Side-chain replacements in a nanobody designed against a LuxR family regulator

The target, a LuxR family transcriptional regulator from Pseudomonadota (possibly just one domain of it), is: MLGPGVDKGDLPKFTKRELDVLSWTSQGKTAWEVSVILGMSEKTVNFHLGNAMRKLGVTSKHQAVLKCVAAGLL

The starting nanobody is: QVQLQESGGGLVQAGGSLRLSCAASGSIGGIHAAGWYRQAPGKQRELVAHSPNEGLLTYADSVKGRFTISRDNAKNTVYLQMNSLKPEDTAVYYCNAALDDSPDYVTLYWGQGTQVTVSS

Computed backbone of the complex, before any changes:
Amino acid sequence: MLGPGVDKGDLPKFTKRELDVLSWTSQGKTAWEVSVILGMSEKTVNFHLGNAMRKLGVTSKHQAVLKCVAAGLL
Amino acid sequence: QVQLQESGGGLVQAGGSLRLSCAASGSIGGIHAAGWYRQAPGKQRELVAHSPNEGLLTYADSVKGRFTISRDNAKNTVYLQMNSLKPEDTAVYYCNAALDDSPDYVTLYWGQGTQVTVSS
Repeated sequence: MLGPGVDKGDLPKFTKRELDVLSWTSQGKTAWEVSVILGMSEKTVNFHLGNAMRKLGVTSKHQAVLKCVAAGLL
Repeated sequence: QVQLQESGGGLVQAGGSLRLSCAASGSIGGIHAAGWYRQAPGKQRELVAHSPNEGLLTYADSVKGRFTISRDNAKNTVYLQMNSLKPEDTAVYYCNAALDDSPDYVTLYWGQGTQVTVSS
């Protein structure tokens, strides 16, 4: 990377579905609301959210969203 | 291969305007989220404006009403219109953007920065 220095908090790569779920969650949508918006089951929404949380090493969706918003990903 | 390049910086008198551009180059499918940050000498980098993939634009309090973030998705370019510039806006301005740079993933990139200097 040739821009500003990168700290240890750099984000992992996310799939497009993980990013979509994170994005709507960051705007206060529940898993059910996200499922309706994206046209998938709540189970699938929670699967993507869980994967994103695992990649970030966090145990709550609020922590996941906070990390991603702070980095400018969302 | 994938890069962000800022342009449009320079020297301007207080009260003037500048339009910064941030062009994404390389093979990408589009821009998800994008933002502008600035860093003055001896200070930490701060958020100036952010355009999320979905939702409301965010601005630093110090620039609200004077700066506007926008996009041209056809050109994969993000803009910062800066009006009513003040000397305290002097900084290196950086863009970042979450780019659709592969079939499966989105990646966050940073530009190299462009200098904005506002004289009194």

The site on the target combines a helical face (Lys16, Leu19, Ser23, Trp24, Gln27), the loop from Lys13 to Thr15, and the chain's end, Ala70 to Leu74. The binder's CDR3 runs along that loop, with Val106 pairing backbone to backbone with target Phe14, while its CDR2 reaches target Trp24 and Gln27. Numbering is sequential along each chain, not an antibody scheme. All structures and outcomes here are computed predictions, and none has been verified by experiment.

The first step is Glu54Asp/Leu108Tyr, and this mutant should bind the target much less avidly than the starting design. Originally, binder Glu54 rests on target Trp24 and Leu108 on target Ala71 and Leu73. The variant has no reliable pose, so its contacts are unknown. Aspartate may be too short, or tyrosine too bulky for its nonpolar niche.

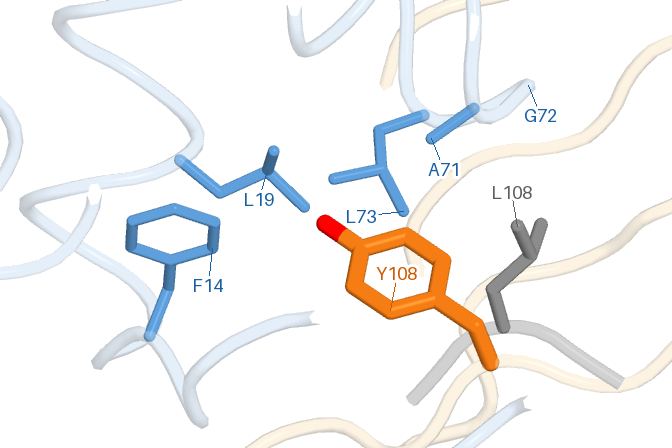
Leu108Tyr near target Phe14, Leu19 and Ala71 to Leu73, with the old side chain in gray, the new one in orange and target residues in blue. Only one of the repeated predictions is pictured each time, with dashes for its possible hydrogen bonds; a bond that most other predictions lack is treated as absent in the text.

Introducing Asn96Gly/Ser102Asn/Tyr105Arg is predicted to lower binding sharply. In the starting binder, Asn96 hydrogen-bonds to the backbone of target Ala71, Ser102 has a backbone hydrogen bond with target Lys16, and Tyr105 lies across the target loop. Again no trustworthy pose emerges. Glycine cannot make Asn96's side-chain bond, and arginine brings positive charge near target lysines, so either could contribute.

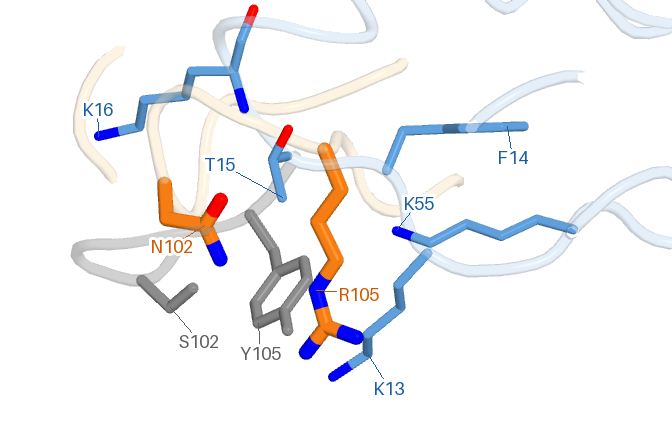
Tyr105Arg and Ser102Asn laid onto the earlier pose, with target Lys13 to Lys16 and Lys55.

After Gly55Phe/Leu56Ile, predicted binding improves. Binder Gly55 only grazes target Gln27 and Leu56 has no lasting contact, whereas Phe55 lies against target Trp24 and Ile56 against Ser23, Trp24 and Gln27. The pose shifts: binder Tyr37 and His50 gain hydrogen bonds to the backbone of target Gly72 and Leu73, while Ala33 leaves target Leu74 and Glu54 leaves Trp24. Covering the tryptophan with nonpolar side chains plausibly helps. The pair is carried forward as the best design so far.

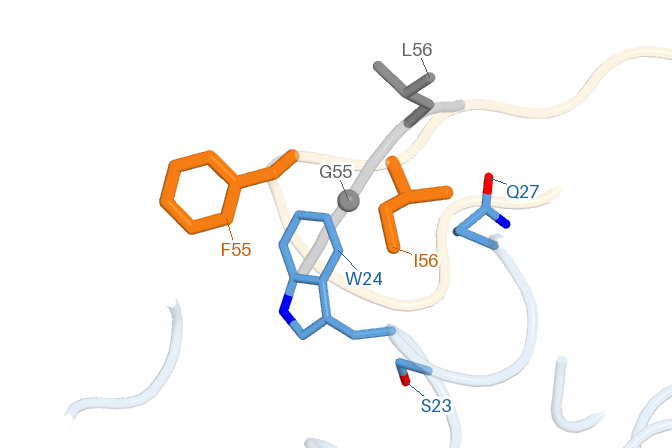
Leu56Ile and Gly55Phe beside target Ser23, Trp24 and Gln27, with the old binder laid onto the new pose.

The modelled effect of Ile56Phe/Asp104Ile on binding is detrimental. Binder Phe56 keeps target Trp24 and Gln27 but loses Ser23, and Tyr94 comes off target Pro4. Binder Ile104 gains packing on target Thr15 and a backbone bond with Lys16, which the aspartate only skims. A flat ring may fit this part of the helix less well than isoleucine does.

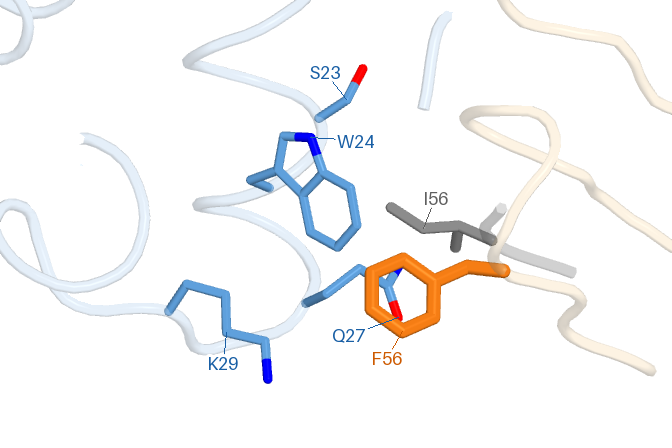
Ile56Phe with target Ser23, Trp24, Gln27 and Lys29.

In the Pro103Leu/Asp104Gly/Leu108Ile variant, the computed interaction is greatly weakened. The contacts offer little explanation: binder position 103 stays off the target, 104 stays marginal, and Ile108 meets target Leu73 as leucine does. Losing a proline while adding a glycine could loosen CDR3, or isoleucine's branch could sit awkwardly.

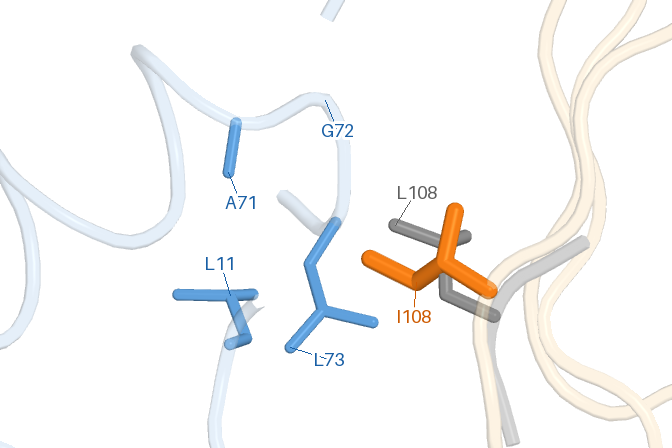
Leu108Ile with target Leu11, Ala71, Gly72 and Leu73.

The Asp100Gly/Asp104Leu mutant should bind about as well as the best design so far, which stays in place. The binder gives up Asp100's salt bridge to target Lys16, while Leu104 settles on target Thr15 and Leu108 adds target Gly72. Either the bridge is worth little, as is common for solvent-exposed ones, or the new packing offsets it.

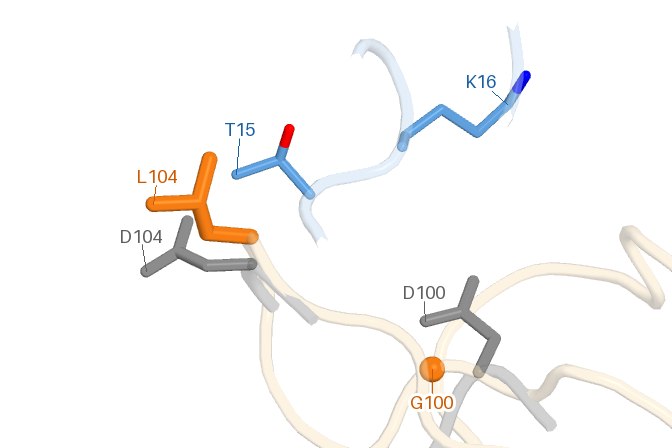
Asp104Leu and Asp100Gly with target Thr15 and Lys16.

Introducing Ile56Leu/Leu108Gly is expected to lower binding severely, and the pose becomes uncertain. This alters the binder's contact with target Ser23, Trp24 and Gln27 and removes the side chain covering target Leu73. The starting design docks with Leu56, which makes the gap left by glycine the likelier cause.

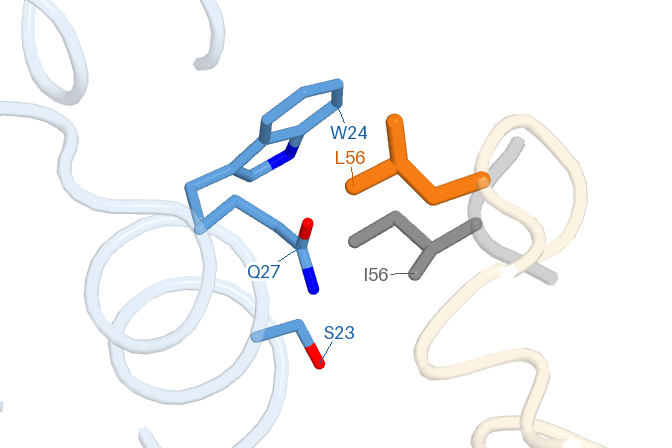
Ile56Leu with target Ser23, Trp24 and Gln27.

Predicted binding after Pro103Thr/Tyr105Asn remains comparable, and the pair is not kept. Binder Thr103 brushes target Lys16, where the proline has no steady contact. Binder Asn105 retains tyrosine's contacts with target Lys13 and Phe14 but not Thr15, and Arg45 gains target Pro4. An aromatic ring therefore seems dispensable at 105.

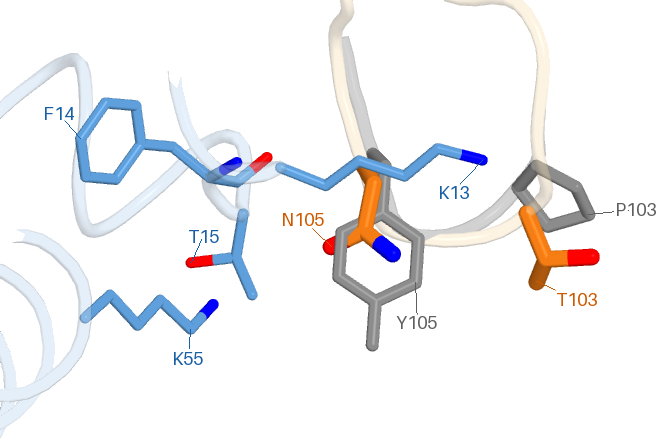
Tyr105Asn and Pro103Thr with target Lys13, Phe14, Thr15 and Lys55.

The computed effect of Ile56Ala/Thr58His/Leu108Ile is strongly detrimental, with no dependable pose. Alanine is probably too small to cover the target helix as binder Ile56 does, and histidine adds bulk where Thr58 just reaches target Gln27. Leu108Ile also recurs from an earlier large loss, so the blame cannot be assigned.

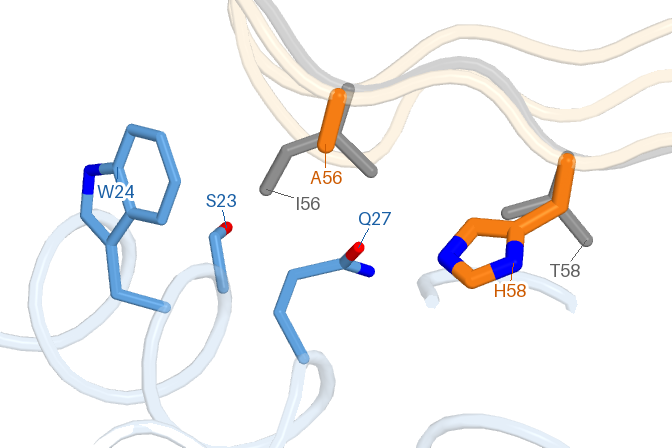
Ile56Ala and Thr58His with target Ser23, Trp24 and Gln27.

In the Ala34Ser/Pro52Leu/Thr107Ala variant, the modelled interaction is strengthened. Binder Pro52 touches only target Ser23, while the longer Leu52 also reaches the nonpolar Leu74. Binder position 34 remains off the target, and 107 remains at the fringe of target Lys13. Elsewhere, binder Asp101 forms a salt bridge with that lysine and Val106 gains target Lys16, although Phe55 leaves Trp24. Leucine's reach is an appealing explanation, but it is not tested alone. All three replacements join the best design so far.

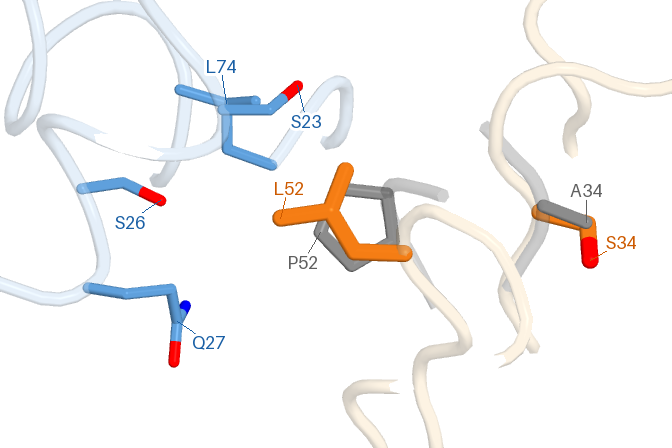
Pro52Leu and Ala34Ser with target Ser23, Ser26, Gln27 and Leu74.

The Leu52Ile/Asp101Ser/Leu108Phe mutant should bind far less avidly than the best design so far. With no credible pose, only the old contacts can guide us. Serine cannot keep binder Asp101's salt bridge to target Lys13, isoleucine changes the shape presented to target Ser23 and Leu74, and phenylalanine may crowd target Gly72 and Leu73.

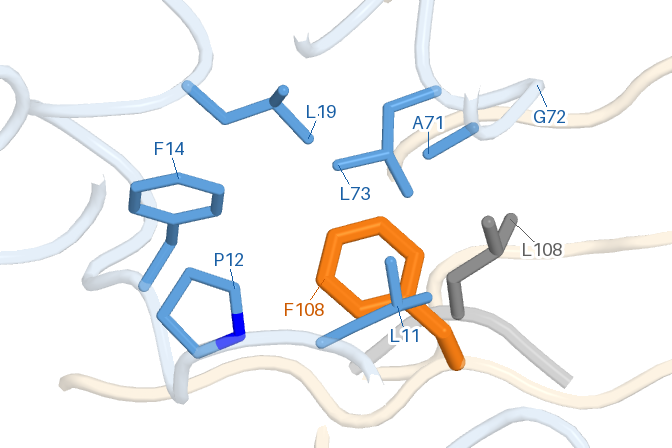
Leu108Phe with target Leu11, Pro12, Phe14, Leu19 and Ala71 to Leu73.

Introducing Ala33Pro/Val106Ile is predicted to raise binding. Binder Ala33 hardly reaches target Leu73, whereas Pro33 sits on target Leu19. Binder Ile106 keeps valine's backbone bond with target Phe14 and its packing on Lys16 and Leu19. Both add nonpolar bulk around that leucine, which probably buries it better. Meanwhile binder Leu52 trades target Leu74 for Gln27, Tyr105 leaves target Phe14, and Asp100 loses its bridge to target Lys16. This becomes the best design so far.

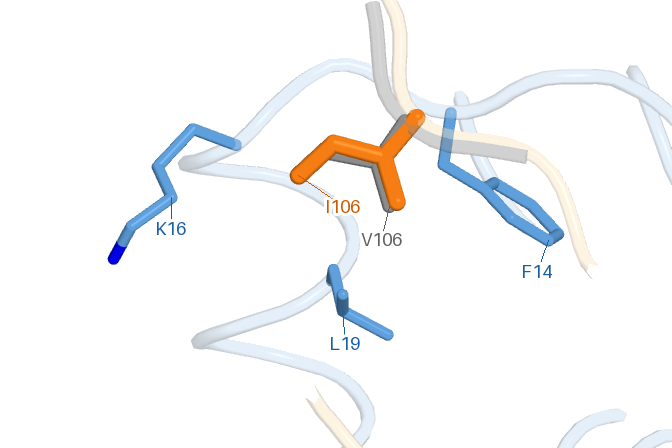
Val106Ile with target Phe14, Lys16 and Leu19.

Modelled binding after Asn96Met/Tyr105Ser deteriorates. Binder Asn96 now hydrogen-bonds to the backbone of target Gly72, a bond methionine's side chain cannot replace. Binder Tyr37 and Arg45 also lose their bonds to the backbone of target Gly72 and Ala70, though His50 gains one to Gly72. Binder Ser105 only skims the loop that tyrosine rests on. Since asparagine is tolerated at 105, I suspect the disturbed hydrogen bonds, but serine may simply be too small.

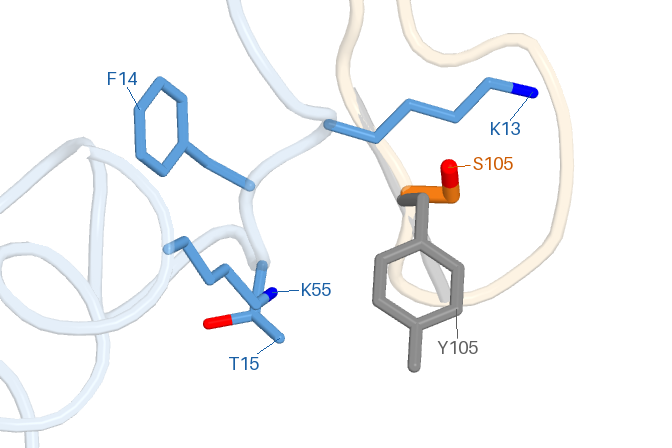
Tyr105Ser with target Lys13, Phe14, Thr15 and Lys55.

The predicted effect of Pro33Gln/Asp101Tyr is unfavorable. Binder Gln33 still touches target Leu19 and adds a hydrogen bond to Ser23, while Tyr101 stays against target Lys13 without the salt bridge. The new bond apparently fails to make up for the lost charge pair, the lost rigidity of proline, or both.

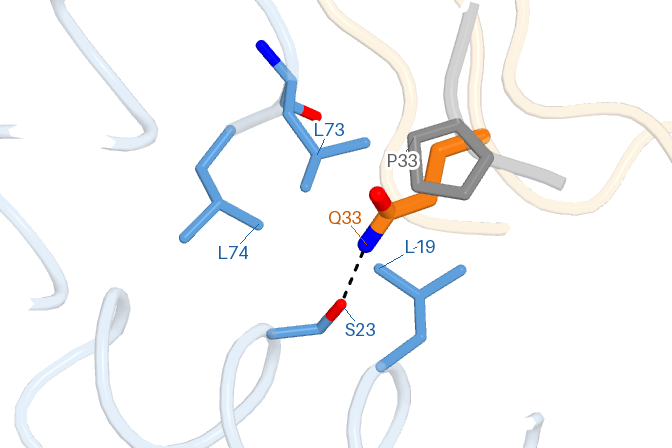
Pro33Gln with target Leu19, Ser23, Leu73 and Leu74.

In the Leu52Phe/Ile56Arg variant, the computed interaction is much weakened. Binder Phe52 keeps target Ser23 and swaps Gln27 for Leu74, and Arg56 keeps Gln27 but loses Trp24. The pose moves, taking binder His32 off target Lys16 and Leu19 and Pro33 off Leu19, although Ile31 gains that leucine. The larger CDR2 side chains may be levering CDR1 out of position.

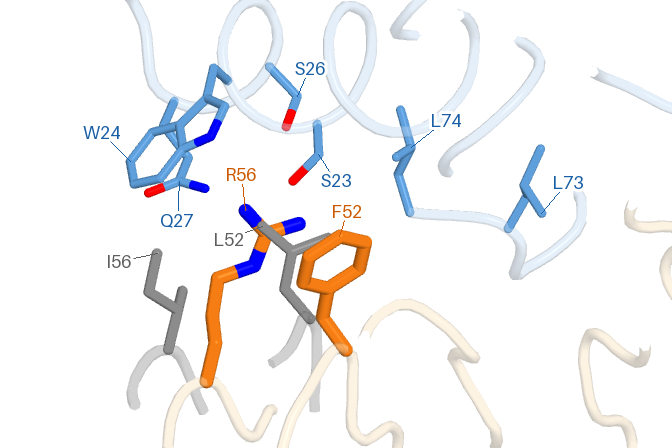
Leu52Phe and Ile56Arg with target Ser23, Trp24, Ser26, Gln27, Leu73 and Leu74.

The Leu52Arg/Asp101Leu mutant should bind much less avidly than the best design so far. Binder Arg52 hydrogen-bonds to target Ser26 in place of leucine's packing on Ser23 and Gln27, and Leu101 loses the salt bridge and most contact with target Lys13. Binder His32 and Pro33 again come off target Leu19, which suggests that a large residue at 52 displaces CDR1.

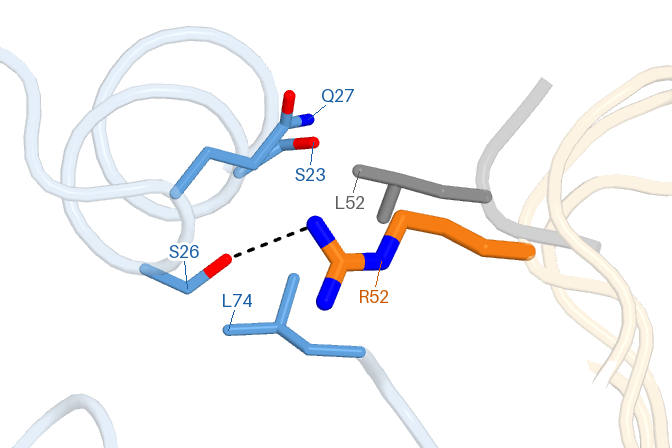
Leu52Arg with target Ser23, Ser26, Gln27 and Leu74.

The best design overall carries Ala33Pro/Ala34Ser/Pro52Leu/Gly55Phe/Leu56Ile/Val106Ile/Thr107Ala. It has a confidently modelled interface and is predicted to bind far better than the start. Its sequence is: QVQLQESGGGLVQAGGSLRLSCAASGSIGGIHPSGWYRQAPGKQRELVAHSLNEFILTYADSVKGRFTISRDNAKNTVYLQMNSLKPEDTAVYYCNAALDDSPDYIALYWGQGTQVTVSS

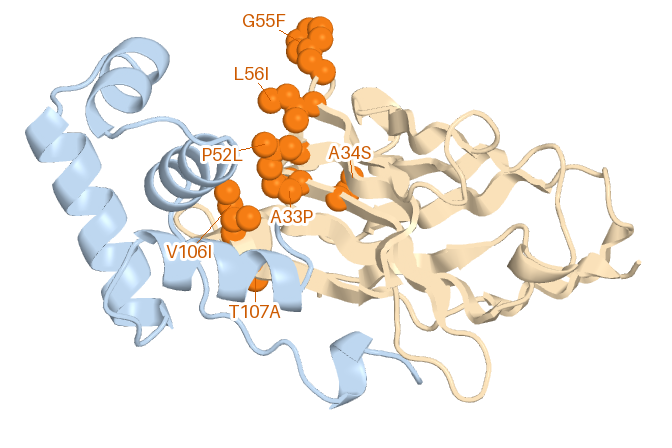
The whole final complex, with the target in pale blue, the binder in pale orange and the side chains that differ from the start as orange spheres.

For this target, the predictions favor medium-sized nonpolar side chains on the helical face: binder Pro33 and Ile106, alongside His32, around target Leu19, Leu52 on target Ser23 and Gln27, and Ile56 on target Trp24 and Gln27. At the target's C-terminal end, they favor binder Leu108 against Gly72 and Leu73, with Tyr37, Arg45, His50 and Asn96 hydrogen-bonding to the target backbone. Along the target loop, they favor the backbone pairing of binder 106 with Phe14 and an acidic residue at 101 for Lys13. Binder positions 100 and 103 to 105 look more forgiving.

The models argue against aromatic residues or arginine at binder 52 and 56, and against removing Asn96 or Asp101. Every variant that replaces Leu108 is predicted to bind far worse, whether the substitute is smaller, larger or differently branched. Because all these replacements come in groups, each preference is an inference from combinations.